The target was a DUF4352 domain-containing protein from Streptomyces.

Target sequence: MPVLAEGESTTVRIPGDDTLGEPATEAEVTLTGLKQADRLPQGEYLDPETAEPGTTFVCLEFKVENTGGAEFDTAPLTRARWTGEDGETTTADQHIGGDCEGVGLEKEFLLNEAEPRPGEFVRGTTLLVVPDGRPGTLEFADDAERPLFRVETNPAP

Starting minibinder sequence: MTNEERRALIIKLSRFLQDTKDYLEAGNLKKARKSAIKAIKALAVLEADEEYRKMMGINGEDDER

Co-folded model of the target and the binder:
């Protein structure tokens, strides 16, 4: 299972589901931005969005290029399972509040972008909250919890 | 369906419902609707399987004989 660093790509293949009438889909996913911050500036006139004590924000920007034959559902890229070095795990779903613009990732949230049709691409951000103070790994998985790829957080110097 | 297949579908249902909630909180009604429809389909399949098991005398353990 790939570990993506900023600028790296992987092919994400989601199997079809005949029971639910869902076709197989495929996209090339590129991690085009990765920022971490305790506070997300919101311009001069708004207070920053501040992470709860003991947590920090992770902003990921993805480019999702549909290389398959049907619309690609980007929902799996808006949530992850975080695991720290000590084995502690937590679920990270898209955080509502603030955005990633203040840390230099100006794209809209991926969950607000239209799903790309075959041959199209979309760029968007995912904002997650993870435990602070130690390295960990975000694992992105499909709707059946099959792992797709990982992204490291708070890497050790 | 088998117990394993049924469990896997329950996992998918749970994700579809969570995605629906996330899309609603973000104000994306179109995507919320799509996820909700998937959840309804998954639930309908589970309900049909429950009726099948009831008619066939299956109790949810591996009791298919």
């Amino acid at each position: 299972m790939p570990v993506l660093a900023e600028g790296e790509s992987t092919t994400v293949r989601i199997p079809g589901d005949d029971t639910l009438g869902e076709p197989a889909t495929e996209a090339e996913v590129t991690l085009t931005g990765l920022k971490q911050a305790d506070r997300l500036p919101q311009g001069e006139y708004l207070d920053p969005e501040t992470a709860e004590p003991g947590t920090t924000f992770v902003c990921l920007e993805f480019k999702v290029e549909n290389t398959g034959g049907a619309e690609f559902d980007t929902a799996p890229l808006t949530r992850a399972r975080w695991t720290g070095e000590d084995g502690e795990t937590t679920t990270a779903d898209q955080h509502i509040g603030g955005d990633c613009e203040g840390v230099g990732l100006e794209k809209e949230f991926l969950l607000n972008e239209a799903e790309p049709r075959p041959g199209e691409f979309v760029r968007g951000t995912t904002l997650l909250v993870v435990p602070d103070g130690r390295p960990g790994t975000l694992e992105f998985a499909d709707d059946a919890e099959r792992p797709l790829f990982r992204v490291e957080t708070n890497p050790a110097p | 369906m088998t117990n394993e297949e049924r469990r896997a579908l329950i996992i998918k249902l749970s994700r579809f419902l969570q995605d629906t909630k996330d899309y609603l909180e973000a104000g994306n009604l179109k995507k919320a609707r799509k996820s909700a429809i998937k959840a309804i389909k998954a639930l309908a399949v589970l309900e049909a399987d429950e009726e099948y098991r009831k008619m066939m005398g299956i109790n949810g353990e591996d009791d298919e004989r």

All structures and effects described here were computed by prediction rather than measured, and real binding may differ.

The first variant combined Y23F and V45Y and was expected to be a weaker binder than the starting design, which remained the parent. Tyr23, in the binder's first helix, had rested against target Leu111, and Val45, in its second helix, against target Thr19. One substitution removed a hydroxyl and the other added considerable bulk, but the variant could not be placed reliably on the target, and their effects were not separable.

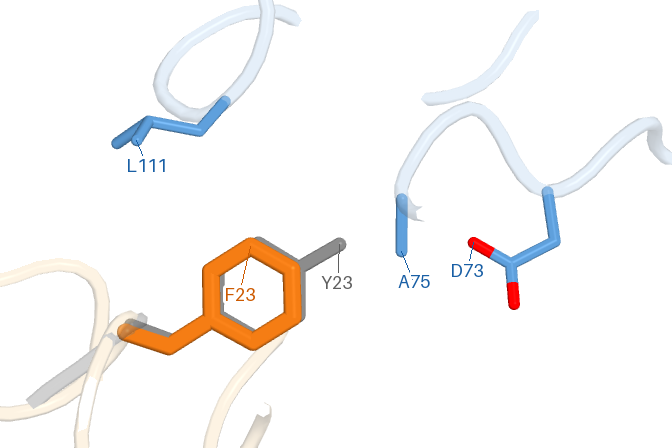
Y23F is shown near target Asp73, Ala75 and Leu111, with the old side chain in gray, the new one in orange and target residues in blue. These views use one predicted model apiece and draw its polar contacts as dashes; the text follows the consensus of the predictions, so the two can differ.

K12H with K41Y gave a large predicted loss. Binder Lys12, in the first helix, had formed a salt bridge with target Asp17 and lain against target Asp143 and Ala144, whereas binder Lys41 had only grazed target Leu20. No dependable complex was obtained. Histidine, shorter and mostly uncharged, may have been a poor replacement among these acidic loops, although the tyrosine could also have contributed.

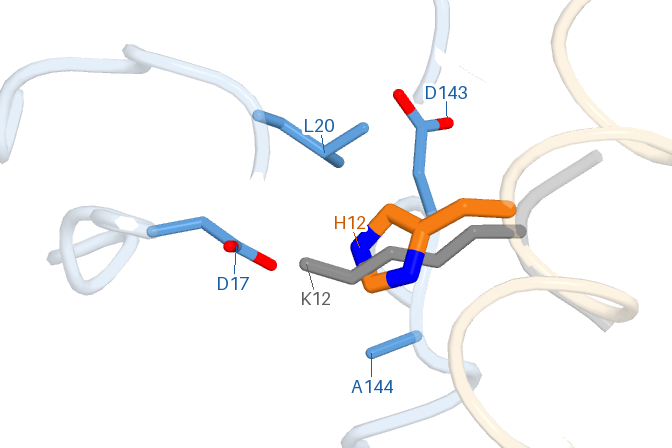
K12H is shown with target Asp17, Leu20, Asp143 and Ala144.

The pair E5Q and A26F was predicted to be beneficial, and this variant became the parent. Binder Ala26, near the end of the first helix, had reached only target Leu111, while phenylalanine extended across target Gln94, Ile96, Phe109 and Leu111. Binder position 5 made no persistent contact as either residue. Covering this largely hydrophobic patch was therefore the likelier source of the gain, though it was not tested alone.

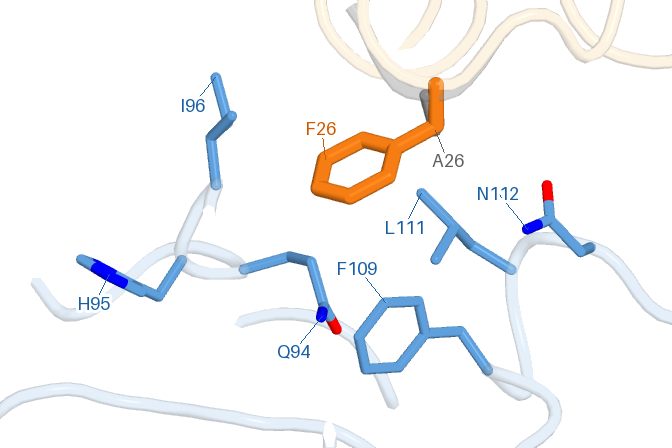
A26F is shown with the target surface around Gln94, Ile96, Phe109 and Leu111.

With F26L, K34F and K41R together, predicted binding was greatly reduced. The substitutions shrank the ring covering the target's hydrophobic patch, removed the charge through which binder Lys34 in the second helix paired with target Glu71, and enlarged binder Lys41 beside target Leu20. Either of the first two could have been costly, but the binding geometry was too uncertain to tell.

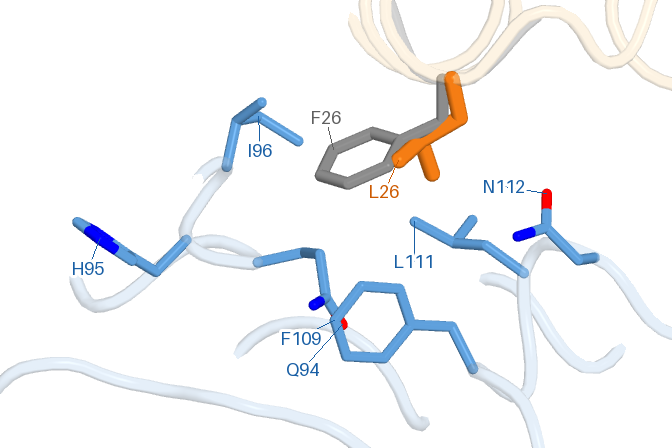
F26L is shown against target Gln94, Ile96, Phe109 and Leu111.

K38E alone was predicted to be deleterious. Lys38, in the binder's second helix, had lain against target Glu22 and formed a salt bridge with target Asp73. Glutamate lost that bridge and put a negative charge close to target Glu22, suggesting that this acidic region favored a cation. New contacts from binder Lys12 to target Glu22 and from binder Lys41 to target Leu20 did not compensate.

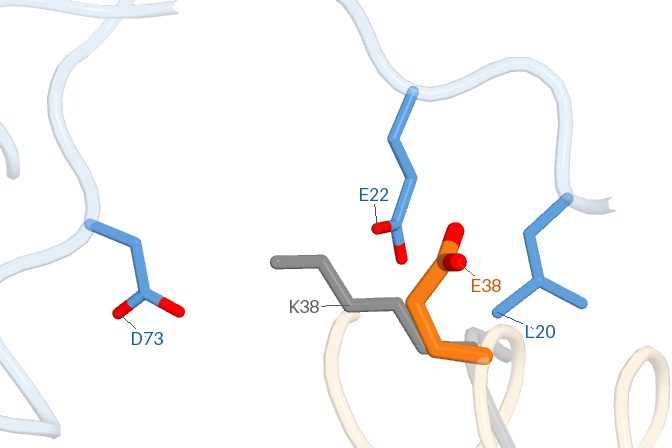
K38E is shown among target Leu20, Glu22 and Asp73.

A variant carrying K38Q and V45R was expected to be a much weaker binder, and its position on the target was unresolved. Neutral glutamine could not retain the parent's salt bridge to target Asp73, and arginine put a long, charged side chain where valine had met target Thr19. Since even charge reversal at binder position 38 had cost less, V45R probably shared in the loss.

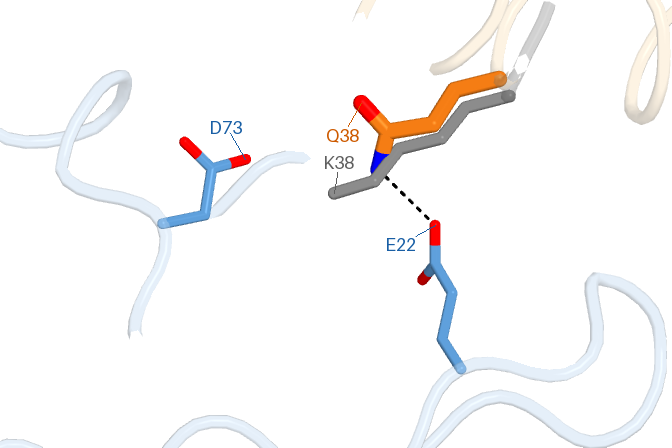
K38Q is shown beside target Glu22 and Asp73.

Predicted binding was much weaker after the single substitution R15E. Binder Arg15, in the first helix, had touched target Asp143 and also target Arg79, a strand residue of like charge. Glutamate might have relieved that repulsion, yet no credible arrangement of the complex emerged. The nearby acidic loop, including target Asp143 and Glu145, plausibly mattered more than the one arginine.

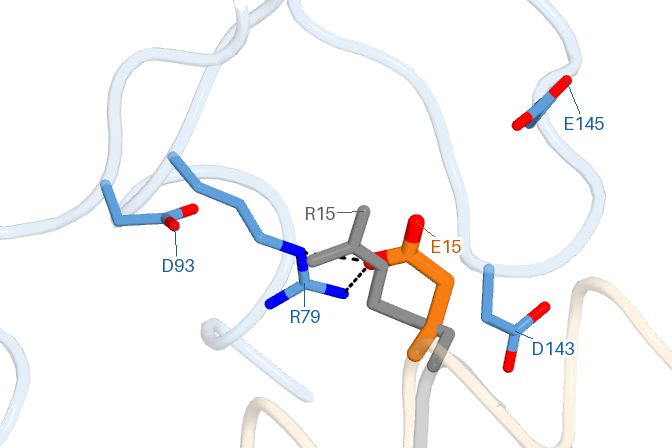
R15E is shown with target Arg79, Asp93, Asp143 and Glu145.

A42P also produced a large predicted loss. Binder Ala42, in the second helix, had scarcely reached target Leu20, and proline packed against it more fully. However, binder Phe16 lost contact with target Leu20, binder Tyr23 with target Leu111, and binder Lys31 lost its hydrogen bond to target Thr74. Proline cannot donate a backbone hydrogen bond, so distortion of the helix may have spread across the interface.

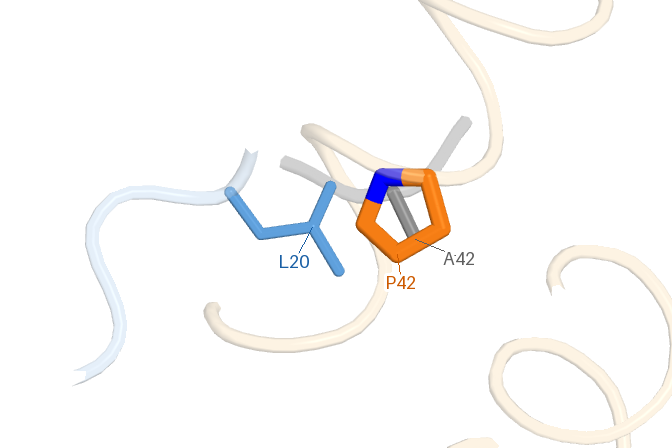
A42P is shown next to target Leu20.

The combination of R15D, Y23M and A42I was predicted to be strongly deleterious. It again placed an acid at binder position 15 near target Asp143, while removing the aromatic ring beside target Leu111 and adding a branched side chain near target Leu20. The complex was poorly defined. The result agreed with that of R15E but said little about the other two substitutions.

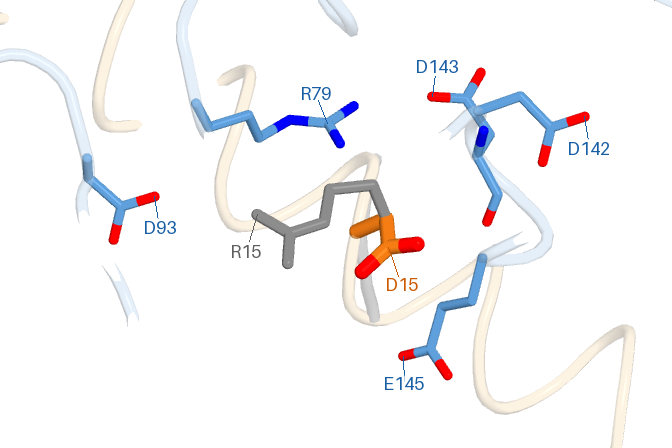
R15D is shown with target Arg79, Asp143 and Glu145, with the variant overlaid on the earlier design's pose.

D19E with F26I reduced predicted binding. At position 19, in the binder's first helix, glutamate kept the salt bridge that aspartate had made with target Arg79 and reached target Ala75, but it also approached the like charge of target Asp73. Binder Ile26 retained target Phe109 and Leu111 while losing Gln94 and Ile96. Both added repulsion and reduced coverage were plausible causes.

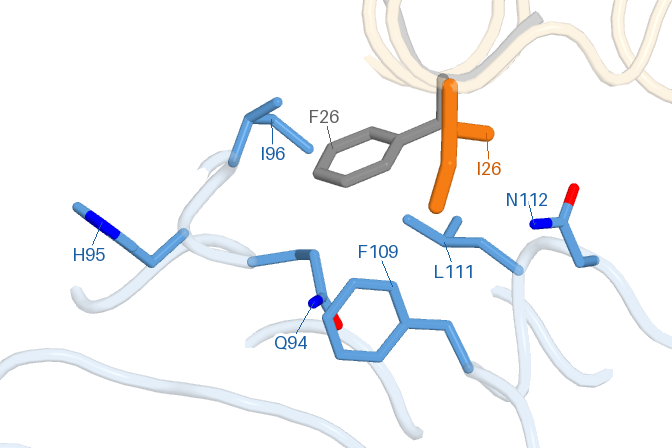
F26I is shown with target Gln94, Ile96, Phe109 and Leu111.

On its own, K12L led to a large predicted loss and left the binder without a well-defined placement. Leucine could not reproduce the salt bridge from binder Lys12 to target Asp17, and it offered a nonpolar side chain to the neighborhood of target Asp143. Together with the earlier histidine variant, this suggested that the positive charge was valuable despite the proximity of target Arg146.

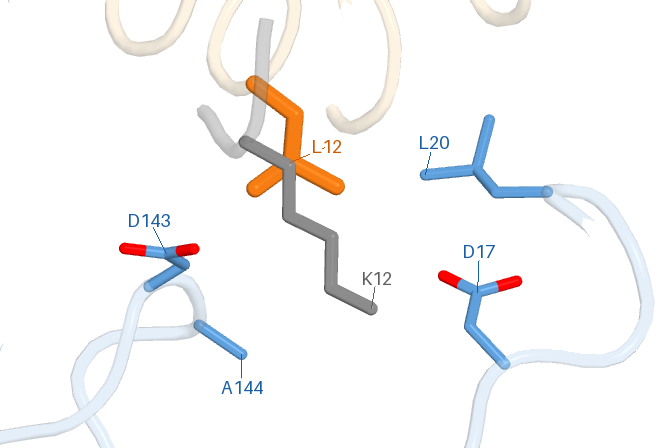
K12L is shown among target Asp17, Leu20, Asp143 and Ala144.

Predicted binding was weaker when F16Y was paired with F26M. Phe16, in the binder's first helix, had packed against target Leu20 and Asp143; tyrosine gave up Leu20 and formed hydrogen bonds with target Glu22 and Asp143. Binder Met26 kept target Ile96, Phe109 and Leu111 but no longer reached Gln94. The new hydrogen bonds may not have repaid the cost of removing water from the acids, or flexible methionine may have fitted less well than a ring.

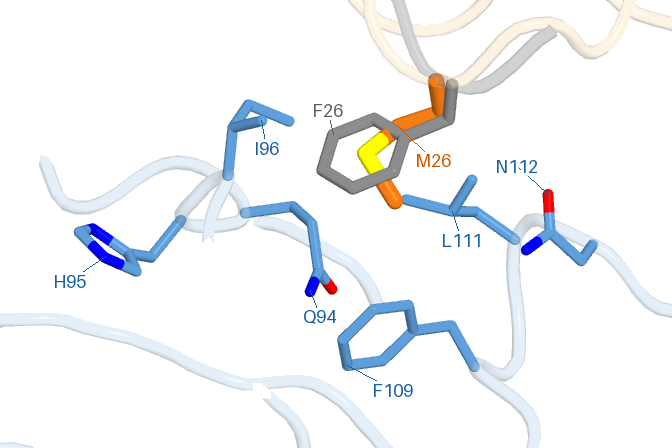
F26M is shown against target Gln94, Ile96, Phe109 and Leu111.

F16A improved predicted binding and was carried forward into the new parent. Alanine made no lasting target contact, abandoning the ring's packing on target Leu20 and Asp143. Meanwhile, binder Lys38 switched its salt bridge from target Asp73 to Asp143, and binder Ile11 gained contact with target Ala144. The bulky ring may have obstructed a better fit to this acidic loop, a reading also consistent with the tyrosine variant.

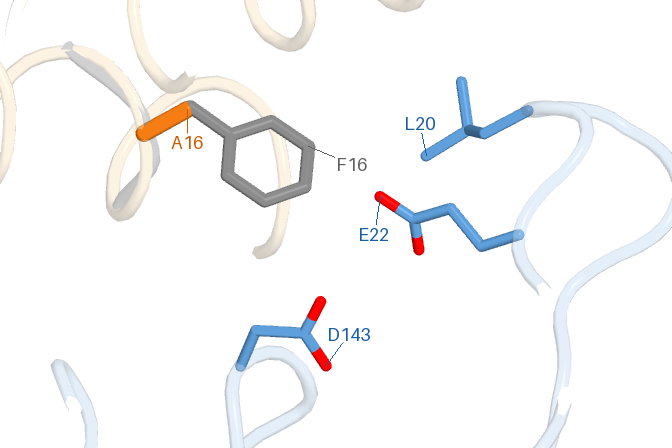
F16A is shown with target Leu20, Glu22 and Asp143.

For D19N with Y23L, predicted binding was sharply reduced. Binder Asn19 lost the salt bridge to target Arg79 and only brushed target Ala75, while binder Leu23 still touched target Leu111. Binder Ile11 and Lys12 both withdrew from target Ala144, and binder Arg15 traded a salt bridge with target Glu145 for hydrogen bonds to the backbone of target Ala141 and Asp142. The first helix seemed to have shifted, though either substitution could have been responsible.

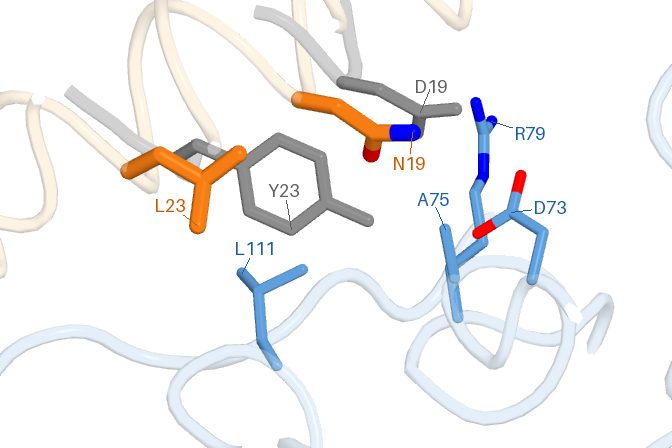
Y23L and D19N are shown with target Asp73, Ala75, Arg79 and Leu111.

Y23L combined with F26H was likewise expected to give a far weaker binder. Here binder Leu23 made only marginal contact with target Leu111, and the smaller, more polar His26 kept target Gln94, Ile96 and Leu111 but lost Phe109. The links from binder Arg15 to target Glu145 and from binder Lys31 to target Thr74 also disappeared. Replacing both rings probably loosened the packing around target Leu111.

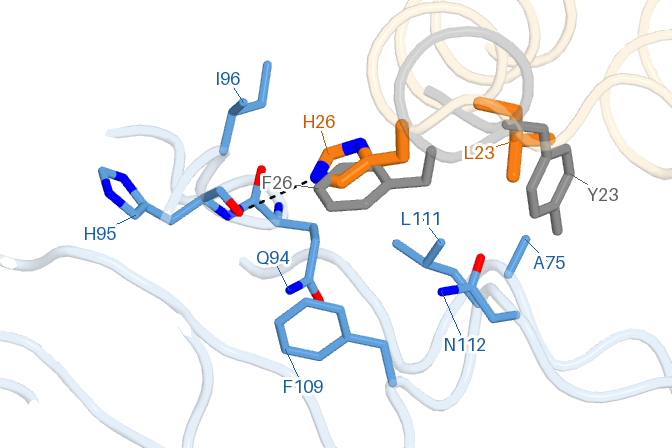
F26H and Y23L are shown with target Gln94, Ile96, Phe109 and Leu111.

N28G and K31P together caused a large predicted loss, with no trustworthy bound structure. Asn28, in the loop between the binder's helices, had hydrogen bonded to the backbone of target Leu111. Binder Lys31, early in the second helix, had bonded to target Thr74 and the backbone of target Leu110, Leu111 and Glu113. Neither replacement had a side chain able to donate such bonds, and both could have altered the turn.

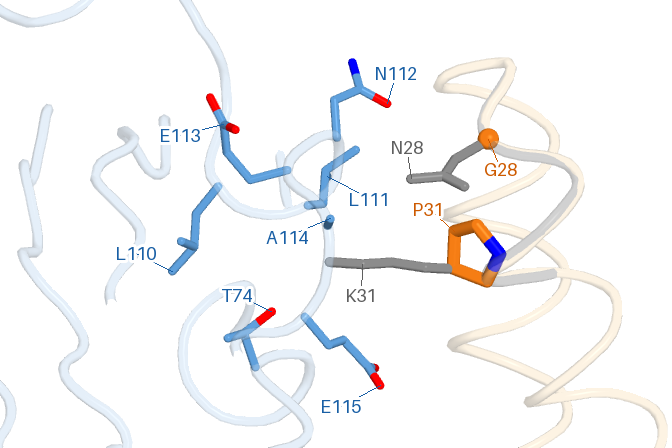
K31P and N28G are shown near target Thr74, Leu110, Leu111 and Glu113, with the variant superimposed on the earlier design's pose.

A8T, D19N and I37A jointly gave a predicted gain, and all three entered the parent. Binder Asn19 replaced the salt bridge to target Arg79 with a hydrogen bond, while binder Asp22 gained a salt bridge to that arginine and binder Lys41 packed on target Leu20. Binder Thr8 came lightly against target Ala144, and binder position 37 stayed clear of the target. The rearrangement around target Arg79 may have helped, but no substitution was isolated. Because D19N was tolerated here, Y23L became the likelier cause of their earlier joint loss.

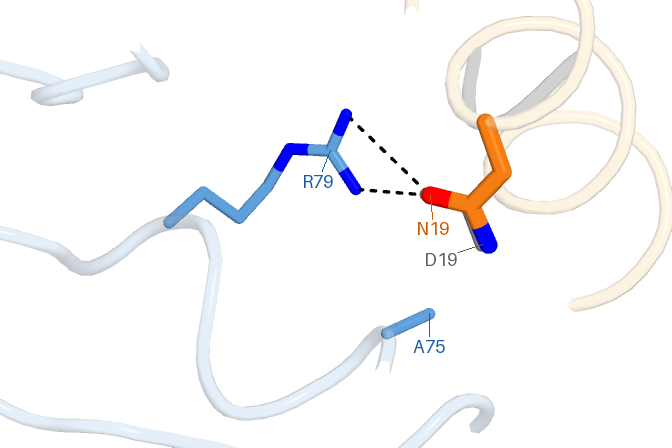
D19N is shown beside target Ala75 and Arg79.

The set K31R, K38R and V45A was predicted to be deleterious. Binder Arg31 preserved the hydrogen bonds to target Thr74, Leu111 and Glu113, and binder Arg38 preserved the salt bridges to target Glu22 and Asp143. Binder Ala45, however, hardly reached target Thr19, and the bridges from binder Arg15 to target Glu145 and binder Asp22 to target Arg79 were lost. Bulkier cations or the smaller alanine may have unsettled the fit.

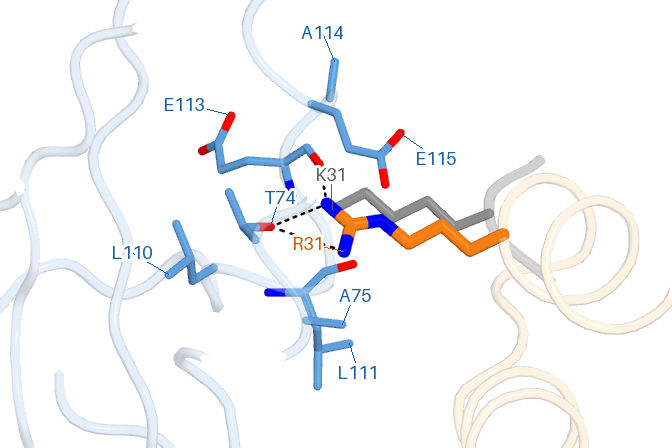
K31R is shown with target Thr74, Leu111, Glu113 and Glu115.

With R7K, I10E and Y23L, predicted binding was much weaker, and the parent was retained. Binder positions 7 and 10 had no sustained target contact before or after. Binder Leu23 still met target Leu111, but the hydrogen bonds from binder Asn28 to that residue's backbone and from binder Lys31 to target Thr74 were lost. Every variant containing Y23L had incurred a large predicted loss, suggesting that tyrosine supported these neighboring interactions, although I10E could also have destabilized the binder.

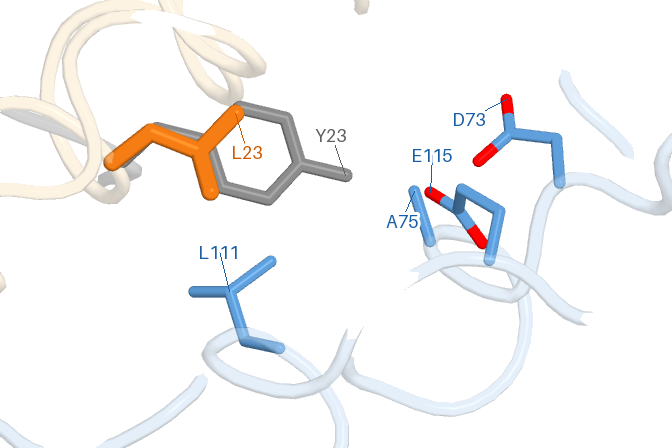
Y23L is shown with target Asp73, Ala75, Leu111 and Glu115.

The best design overall carried E5Q, A8T, F16A, D19N, A26F and I37A. It had a confidently modelled interface and was expected to be a much stronger binder than the starting design.

Final minibinder sequence: MTNEQRRTLIIKLSRALQNTKDYLEFGNLKKARKSAAKAIKALAVLEADEEYRKMMGINGEDDER

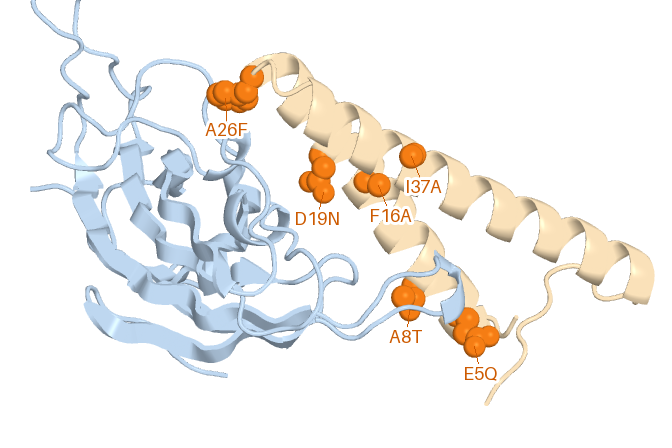
The whole final complex is shown with the target in pale blue, the binder in pale orange and side chains that differ from the start as orange spheres.

Taken together, the predictions favored a binder with aromatic packing around target Leu111 and positive charges facing the target's acidic loops. Binder Phe26 covered target Gln94, Ile96, Phe109 and Leu111, with binder Tyr23 alongside, while binder Asn28 and Lys31 supplied hydrogen bonds to the adjacent target backbone. Variants that replaced any of these fared worse, though always with other substitutions present.

The clearest evidence, from single substitutions, supported binder Lys12 facing target Asp17, Arg15 facing target Asp143 and Glu145, Lys38 facing target Glu22 and Asp143, and a small residue at binder position 16. More tentatively, the predictions favored binder Lys34 opposite target Glu71, Asn19 and Asp22 around target Arg79, and Val45 against target Thr19. They disfavored acids at binder positions 15 and 38, loss of the charge at 12, a bulky ring at 16, leucine at 23 and proline in the second helix.